# Reading a nanobody interface, substitution by substitution

A tyrosine on a short helix is the most distinctive residue of this site, with a phenylalanine and several charged side chains on the surrounding surface. It belongs to our target, a bacterial PBP domain-containing protein, and the binder is a 116-residue nanobody. All structures and outcomes here come from comparing computed models of the interface, and none is measured.

Target sequence: MEVMKQNVRGNWLRIAALLSTAAMAGYASFAAIKNMAVVISAGSKLSDVPLADLVKMCKGTQKTWPDGKNFILVLKNPEAPEMRVAVQKLFGDASGDLKAAIAKLKESHLIVKIVGSDEDLLRTVEATPGAVGILDVYSINSSVKVLRVDGKLPFDMGYALKGN

Starting nanobody: EVQLVESGGGLVQAGGSLRLSCAASGSLLSAKGVGWYRQAPGKQRVVVASIYSRGMILYSNSVKGRFTISRDNAKNTVYLQMNSLKPEDTAVYYCWLAYDEENEYWGQGTQVTVSS

A model of the two together, with the target as the first chain:
Amino acid sequence: MEVMKQNVRGNWLRIAALLSTAAMAGYASFAAIKNMAVVISAGSKLSDVPLADLVKMCKGTQKTWPDGKNFILVLKNPEAPEMRVAVQKLFGDASGDLKAAIAKLKESHLIVKIVGSDEDLLRTVEATPGAVGILDVYSINSSVKVLRVDGKLPFDMGYALKGN
Amino acid sequence: EVQLVESGGGLVQAGGSLRLSCAASGSLLSAKGVGWYRQAPGKQRVVVASIYSRGMILYSNSVKGRFTISRDNAKNTVYLQMNSLKPEDTAVYYCWLAYDEENEYWGQGTQVTVSS
Repeated sequence: MEVMKQNVRGNWLRIAALLSTAAMAGYASFAAIKNMAVVISAGSKLSDVPLADLVKMCKGTQKTWPDGKNFILVLKNPEAPEMRVAVQKLFGDASGDLKAAIAKLKESHLIVKIVGSDEDLLRTVEATPGAVGILDVYSINSSVKVLRVDGKLPFDMGYALKGN
Repeated sequence: EVQLVESGGGLVQAGGSLRLSCAASGSLLSAKGVGWYRQAPGKQRVVVASIYSRGMILYSNSVKGRFTISRDNAKNTVYLQMNSLKPEDTAVYYCWLAYDEENEYWGQGTQVTVSS
């Protein structure tokens, strides 16, 4: 009976400590808000795109920019945590179906380039007319141009590609 | 703890200029983003201009062409040159510095008032 009481008390203290640790970890894991920038070649005359048009392009139902250039999508590792908000907003993928969405784009004769790093993404976008890339806002540099989405830049109130 | 201290605000006539300064107690070289936000009376705080660690500079549409953000890493200071000021630029201007999404710092703000 004493051993059973202590084991029960020990289990409850461990449960309380685990719950406290989980609660503290839960507070510490308030997911950081990601702002995903949309980038194009610095030489592009585009400055803004409707979110709806980006969605159509990502679904393969719109294949050119308003200036007539072919849409070319440049993505970093689609399973990277920072890509989650872009996947949800542009591909409609709540379950991680990005690979299926990319395969569908390739079937529609769109060019999708998967790159291994932010540097590769920026270099590819800079060098490729009609290319658009999506990356963490903190990774942007002056080699590319940041495209407004529905008139908004990252950190603007109501920016579409913001979330956790 | 990083401290940000803004200066250079004040009252100015429409069409005039002001230069805001923000002295940081922490290193600007390690910051991923630095910039200026503003909050007009009764409005939400909004971004005005920002510099990212890899050299990109972004301006809100309302200030592009009139405002210039810059920084001096040796002095740990961020600047906002504000030209062609309009009454709608009246706001409290806040310096912002981020080392990442979880380590952001704000100054206490400096008032800019533009009279017509």

That tyrosine is the target's Y138. Numbering runs sequentially along each chain, with no antibody scheme. Each mutant alters the nanobody and is compared with the baseline, the best design so far.

## R to Y at position 54

Q: In CDR2, R54 forms a salt bridge with target E119 and rests against S139 and N141. Can tyrosine take its place?

A: The mutant is far inferior by the score, and it has no reliable docked pose. Perhaps a large, rigid ring cannot fit where the flexible arginine lies.

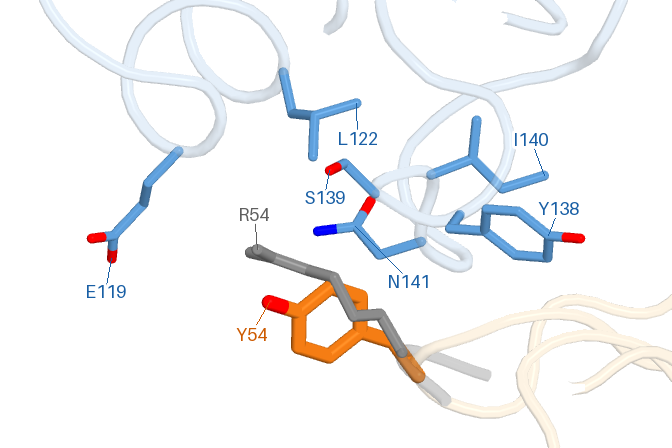
R to Y at position 54, with the old side chain gray, the new one orange, and target residues including E119, S139 and N141 blue. The close-ups each come from a single predicted structure, whose polar contacts are dashed; the discussion ignores those that don't recur across predictions.

## R to L at position 54

Q: What if the same arginine, with its bridge to target E119, becomes leucine?

A: This is predicted to improve binding, and L54 enters the baseline. The salt bridge goes, while packing against target S139 and N141 remains. Apparently the charge is dispensable, as exposed salt bridges often are, and a compact aliphatic group serves better.

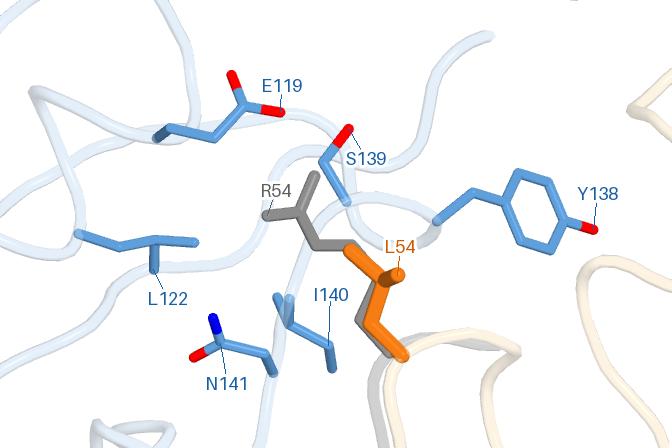
R to L at position 54, near target E119, S139 and N141.

## L to T at position 54

Q: L54 lies against target S139 and N141, both polar. How does threonine fare there?

A: It underperforms badly in silico, leaving the placement of the nanobody uncertain. Threonine is shorter and branches at the beta carbon, so it may lack the reach or strain the loop.

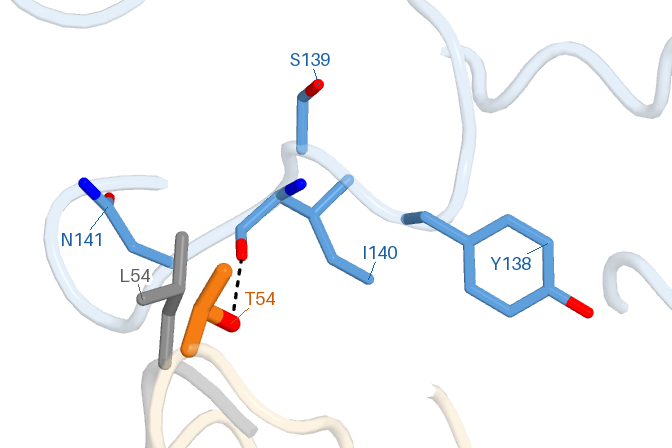
L to T at position 54, beside target S139 and N141.

## Y to E at position 59

Q: Y59 of CDR2 makes a backbone hydrogen bond to target R148. What happens with glutamate, which carries the opposite charge to that arginine?

A: It is expected to reduce affinity sharply. The backbone bond survives, and binder L54 and L58 gain contact with target I140, so the contacts do not explain the loss. The ring may support the nanobody's own structure.

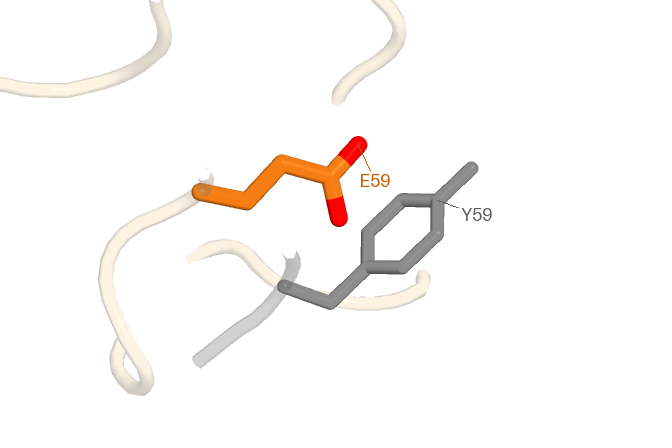
Y to E at position 59, with no target residue close enough to draw.

## Y to I at position 52

Q: Y52 of CDR2 packs against target V137, Y138, I140 and F155. Does isoleucine suit this hydrophobic patch?

A: The mutant is a much poorer predicted binder. I52 loses V137 but keeps the others. Binder S53 gains a hydrogen bond to the backbone of target Y138, while binder M56, A98 and E101 lose contact with target N141, Y138 and A32, respectively. A broad ring probably fills the patch in a way isoleucine cannot.

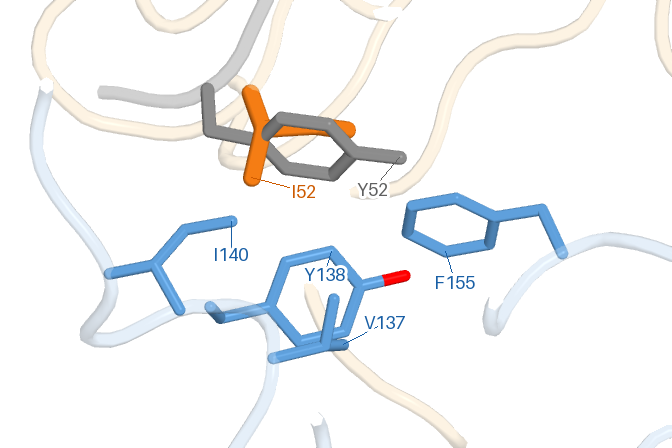
Y to I at position 52, among target V137, Y138, I140 and F155.

## S to K at position 53

Q: S53 of CDR2 only grazes target Y138. What does lysine do here?

A: It outperforms the baseline in silico, so K53 is carried forward with L54. The lysine has no lasting contact with the target, which leaves the gain unexplained. An effect on loop shape or overall charge is possible.

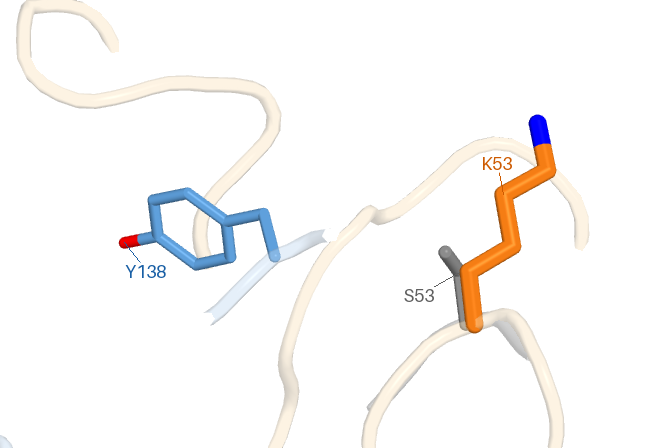
S to K at position 53, near target Y138.

## G to S at position 33

Q: G33 in CDR1 makes only glancing contact with target Y138. How does adding the small side chain of serine play out?

A: It is predicted to impair binding severely, and no dependable pose emerges. Glycine may leave space for the target's ring, or permit a backbone shape that serine resists.

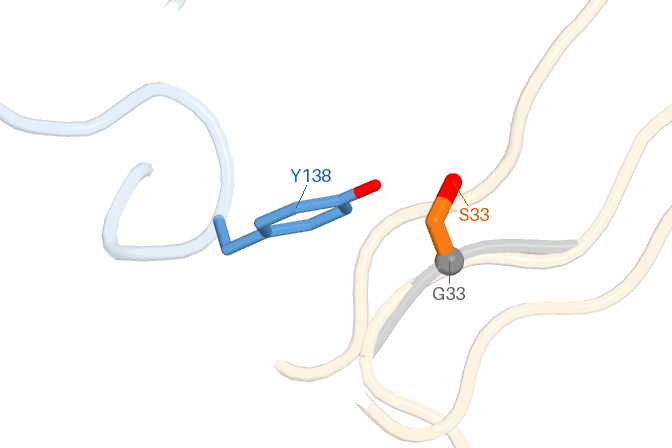
G to S at position 33, near target Y138.

## G to D at position 55

Q: G55 in CDR2 just brushes target S142. What follows from putting aspartate there?

A: The mutant is inferior by the score. D55 still hardly meets S142, although binder L54 gains a backbone hydrogen bond to it and M56 packs against it. Binder E104 gains a hydrogen bond to target Y138, but binder Y52 loses its packing on that ring, which may outweigh the additions.

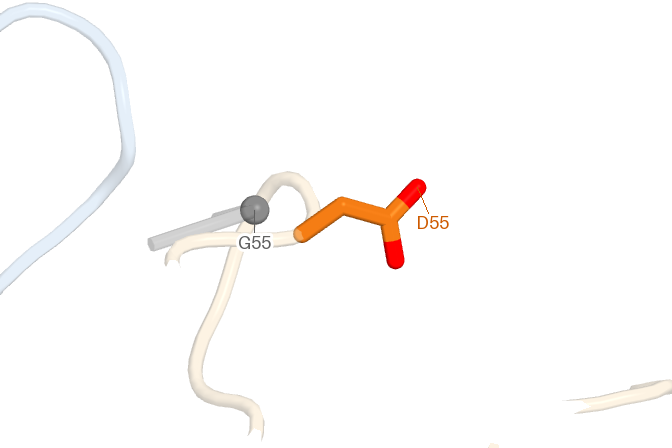
G to D at position 55, with no target residue within drawing range.

## Y to T at position 52

Q: Y52 spans target V137, Y138, I140 and F155. What about a small, polar threonine?

A: It is expected to reduce affinity, though less drastically than isoleucine. T52 retains only F155, and binder A98 loses target Y138. Binder Y37 gains a hydrogen bond to the backbone of target F155, and binder S50 packs against that residue. These contacts may partly offset the missing ring.

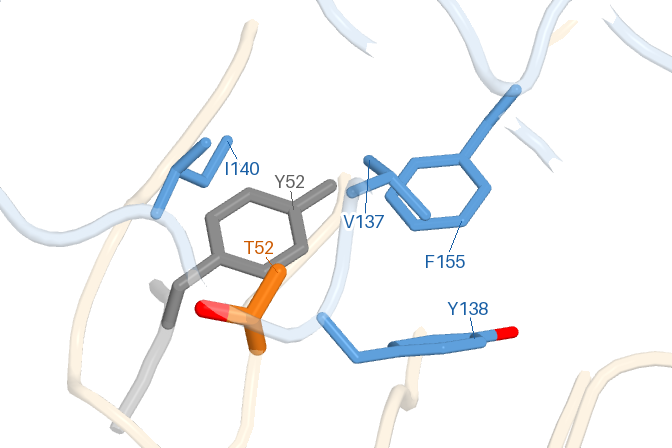
Y to T at position 52, among target V137, Y138, I140 and F155.

## Y to R at position 59

Q: Y59 bonds to target R148 through the backbone. How does arginine compare?

A: It is a far poorer predicted binder. The hydrogen bond disappears and R59 scarcely reaches R148. Binder M56 loses target V146, while binder L58 gains target I140. Repulsion could contribute, but glutamate also fares badly, so loss of the ring is the likelier shared cause.

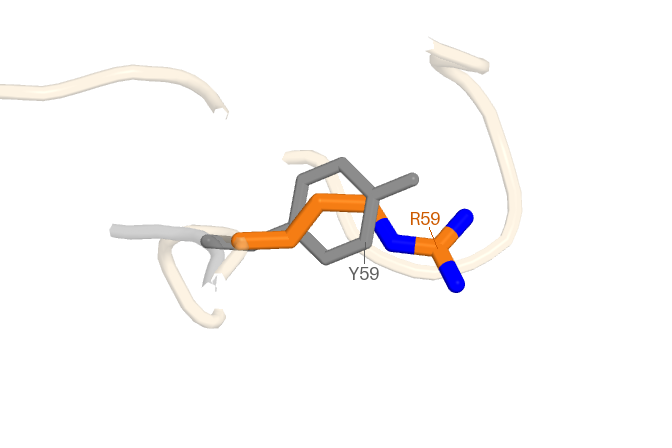
Y to R at position 59, with no target residue near enough to show.

## Y to R at position 52

Q: Can the long side chain of arginine cover target V137, Y138, I140 and F155 as Y52 does?

A: The substitution is predicted to impair binding greatly, and the complex has no trustworthy arrangement. Burying a charge among nonpolar groups is probably costly, on top of losing the ring.

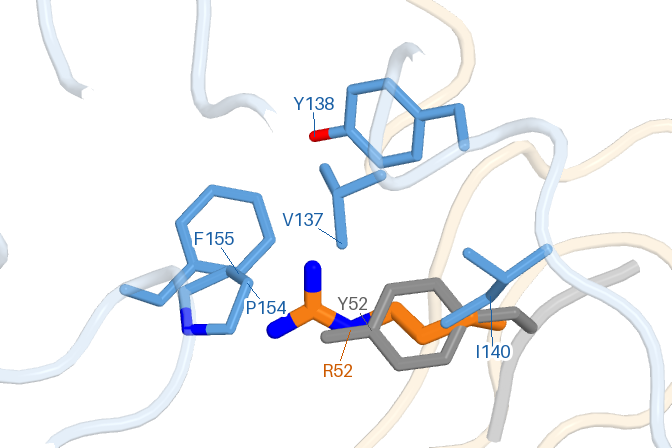
Y to R at position 52, with target V137, Y138, I140, P154 and F155.

## L to V at position 54

Q: In the current baseline, L54 packs against target N141. What happens with valine, one carbon smaller?

A: Valine is far inferior by the score and yields no convincing pose. Since it resembles threonine in shape, polarity alone is unlikely to explain the threonine result. Leucine and arginine both extend further without beta branching or a bulky ring, which may be what this position needs.

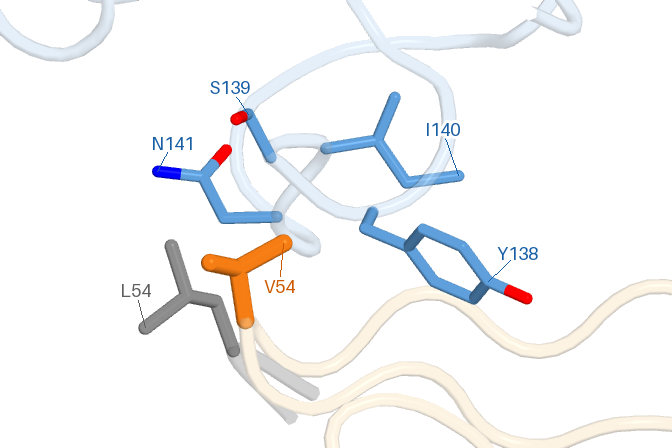
L to V at position 54, beside target S139 and N141.

## K to M at position 32

Q: K32 of CDR1 lies against target Y138. Can methionine, similar in length but uncharged, do that job?

A: It underperforms by a wide margin in silico, with no well-defined docking. The positive charge may matter, perhaps by attracting the aromatic face, although one substitution cannot establish that.

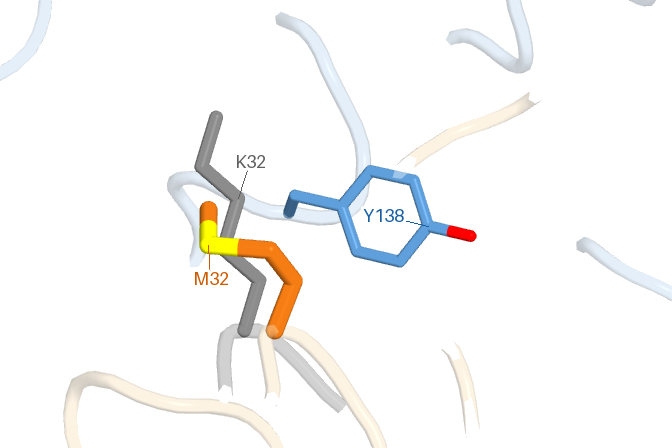
K to M at position 32, next to target Y138.

## E to Y at position 101

Q: E101 in CDR3 packs against target K34 and Y138, forms a salt bridge with K34, and sits near the like-charged D136. What does tyrosine change?

A: It is expected to enhance affinity, and Y101 joins the baseline. The tyrosine packs against target I33, K34, D136, Y138 and F155, and hydrogen-bonds to D136 and the backbone of N35. Wider packing and relief of charge repulsion plausibly repay the lost salt bridge.

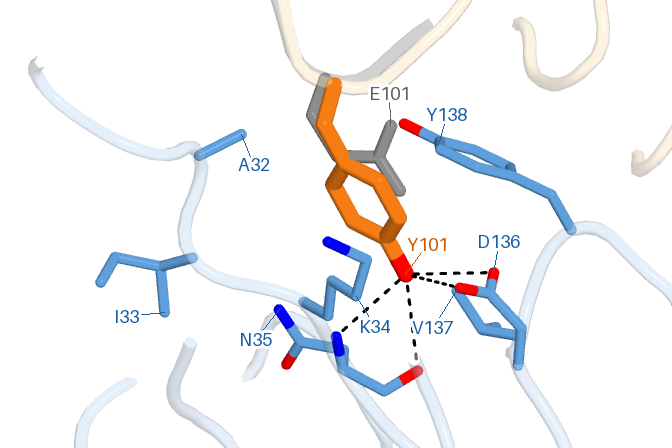
E to Y at position 101, near target K34, N35, D136 and Y138.

## Y to A at position 101

Q: Y101 reaches from target I33 to F155 and bonds to N35 and D136. How does alanine, also uncharged, perform?

A: The mutant is a much poorer predicted binder. A101 makes only faint contact with target A32, I33 and Y138. Alanine also avoids the repulsion, so the tyrosine's own packing and hydrogen bonds appear to matter.

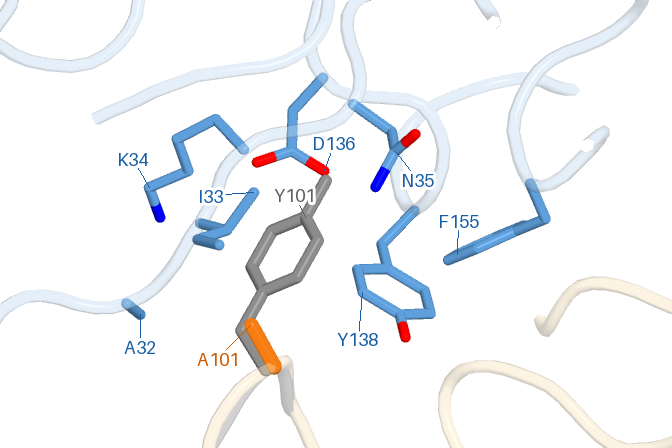
Y to A at position 101, among target I33, K34, N35, D136, Y138 and F155.

## Y to F at position 59

Q: Y59 holds target R148 by a backbone hydrogen bond. What does removing its hydroxyl do?

A: The score is essentially unchanged, and the baseline keeps Y59. F59 preserves the backbone bond. Together with the glutamate and arginine mutants, this suggests that the ring matters and the hydroxyl does not.

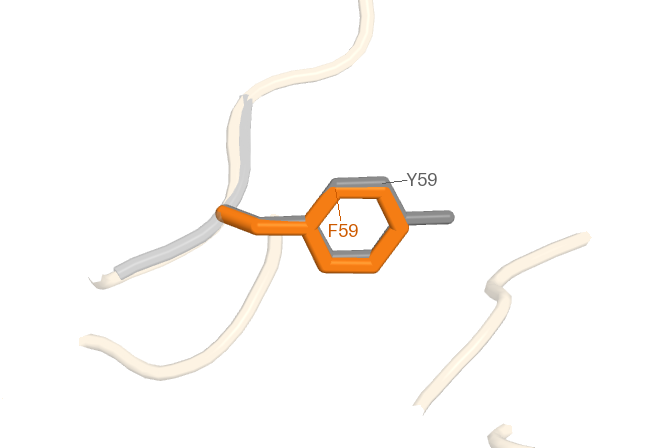
Y to F at position 59, with no target residue close enough to appear.

## What this target wants

The best design combines S to K at position 53, R to L at position 54 and E to Y at position 101. It is a far better predicted binder than the starting nanobody, and its interface is modelled with confidence.

Final nanobody: EVQLVESGGGLVQAGGSLRLSCAASGSLLSAKGVGWYRQAPGKQRVVVASIYKLGMILYSNSVKGRFTISRDNAKNTVYLQMNSLKPEDTAVYYCWLAYDYENEYWGQGTQVTVSS

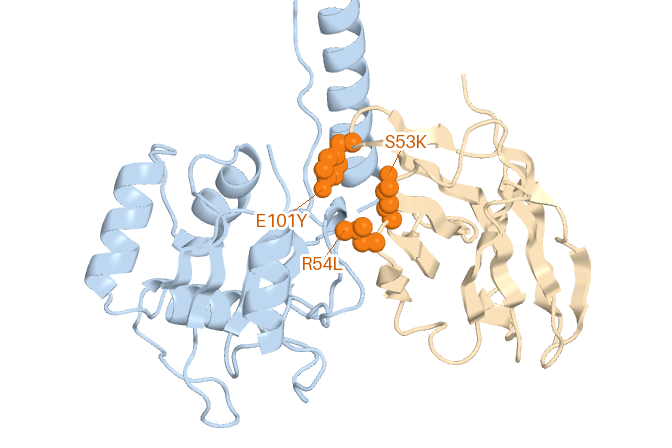
The whole final complex, with the target pale blue, the binder pale orange and the side chains that differ from the start as orange spheres.

The predictions favor tyrosines at binder positions 52 and 101, both against target Y138 and F155. Y52 also covers V137 and I140, while Y101 bonds to D136 and N35. Nearby, they favor keeping binder K32 and G33. In CDR2, they prefer lysine at 53 for unclear reasons, leucine at 54 against target N141, glycine at 55 and an aromatic ring at 59. Binder M56, L58, N61, W96 and A98 also support the modelled interface but are untested.

The predictions argue against losing the rings at 52, 59 or 101, placing tyrosine or short beta-branched residues at 54, putting methionine at 32, and enlarging the glycines at 33 and 55. On this target, side chains that fit the surface appear to count for more than salt bridges.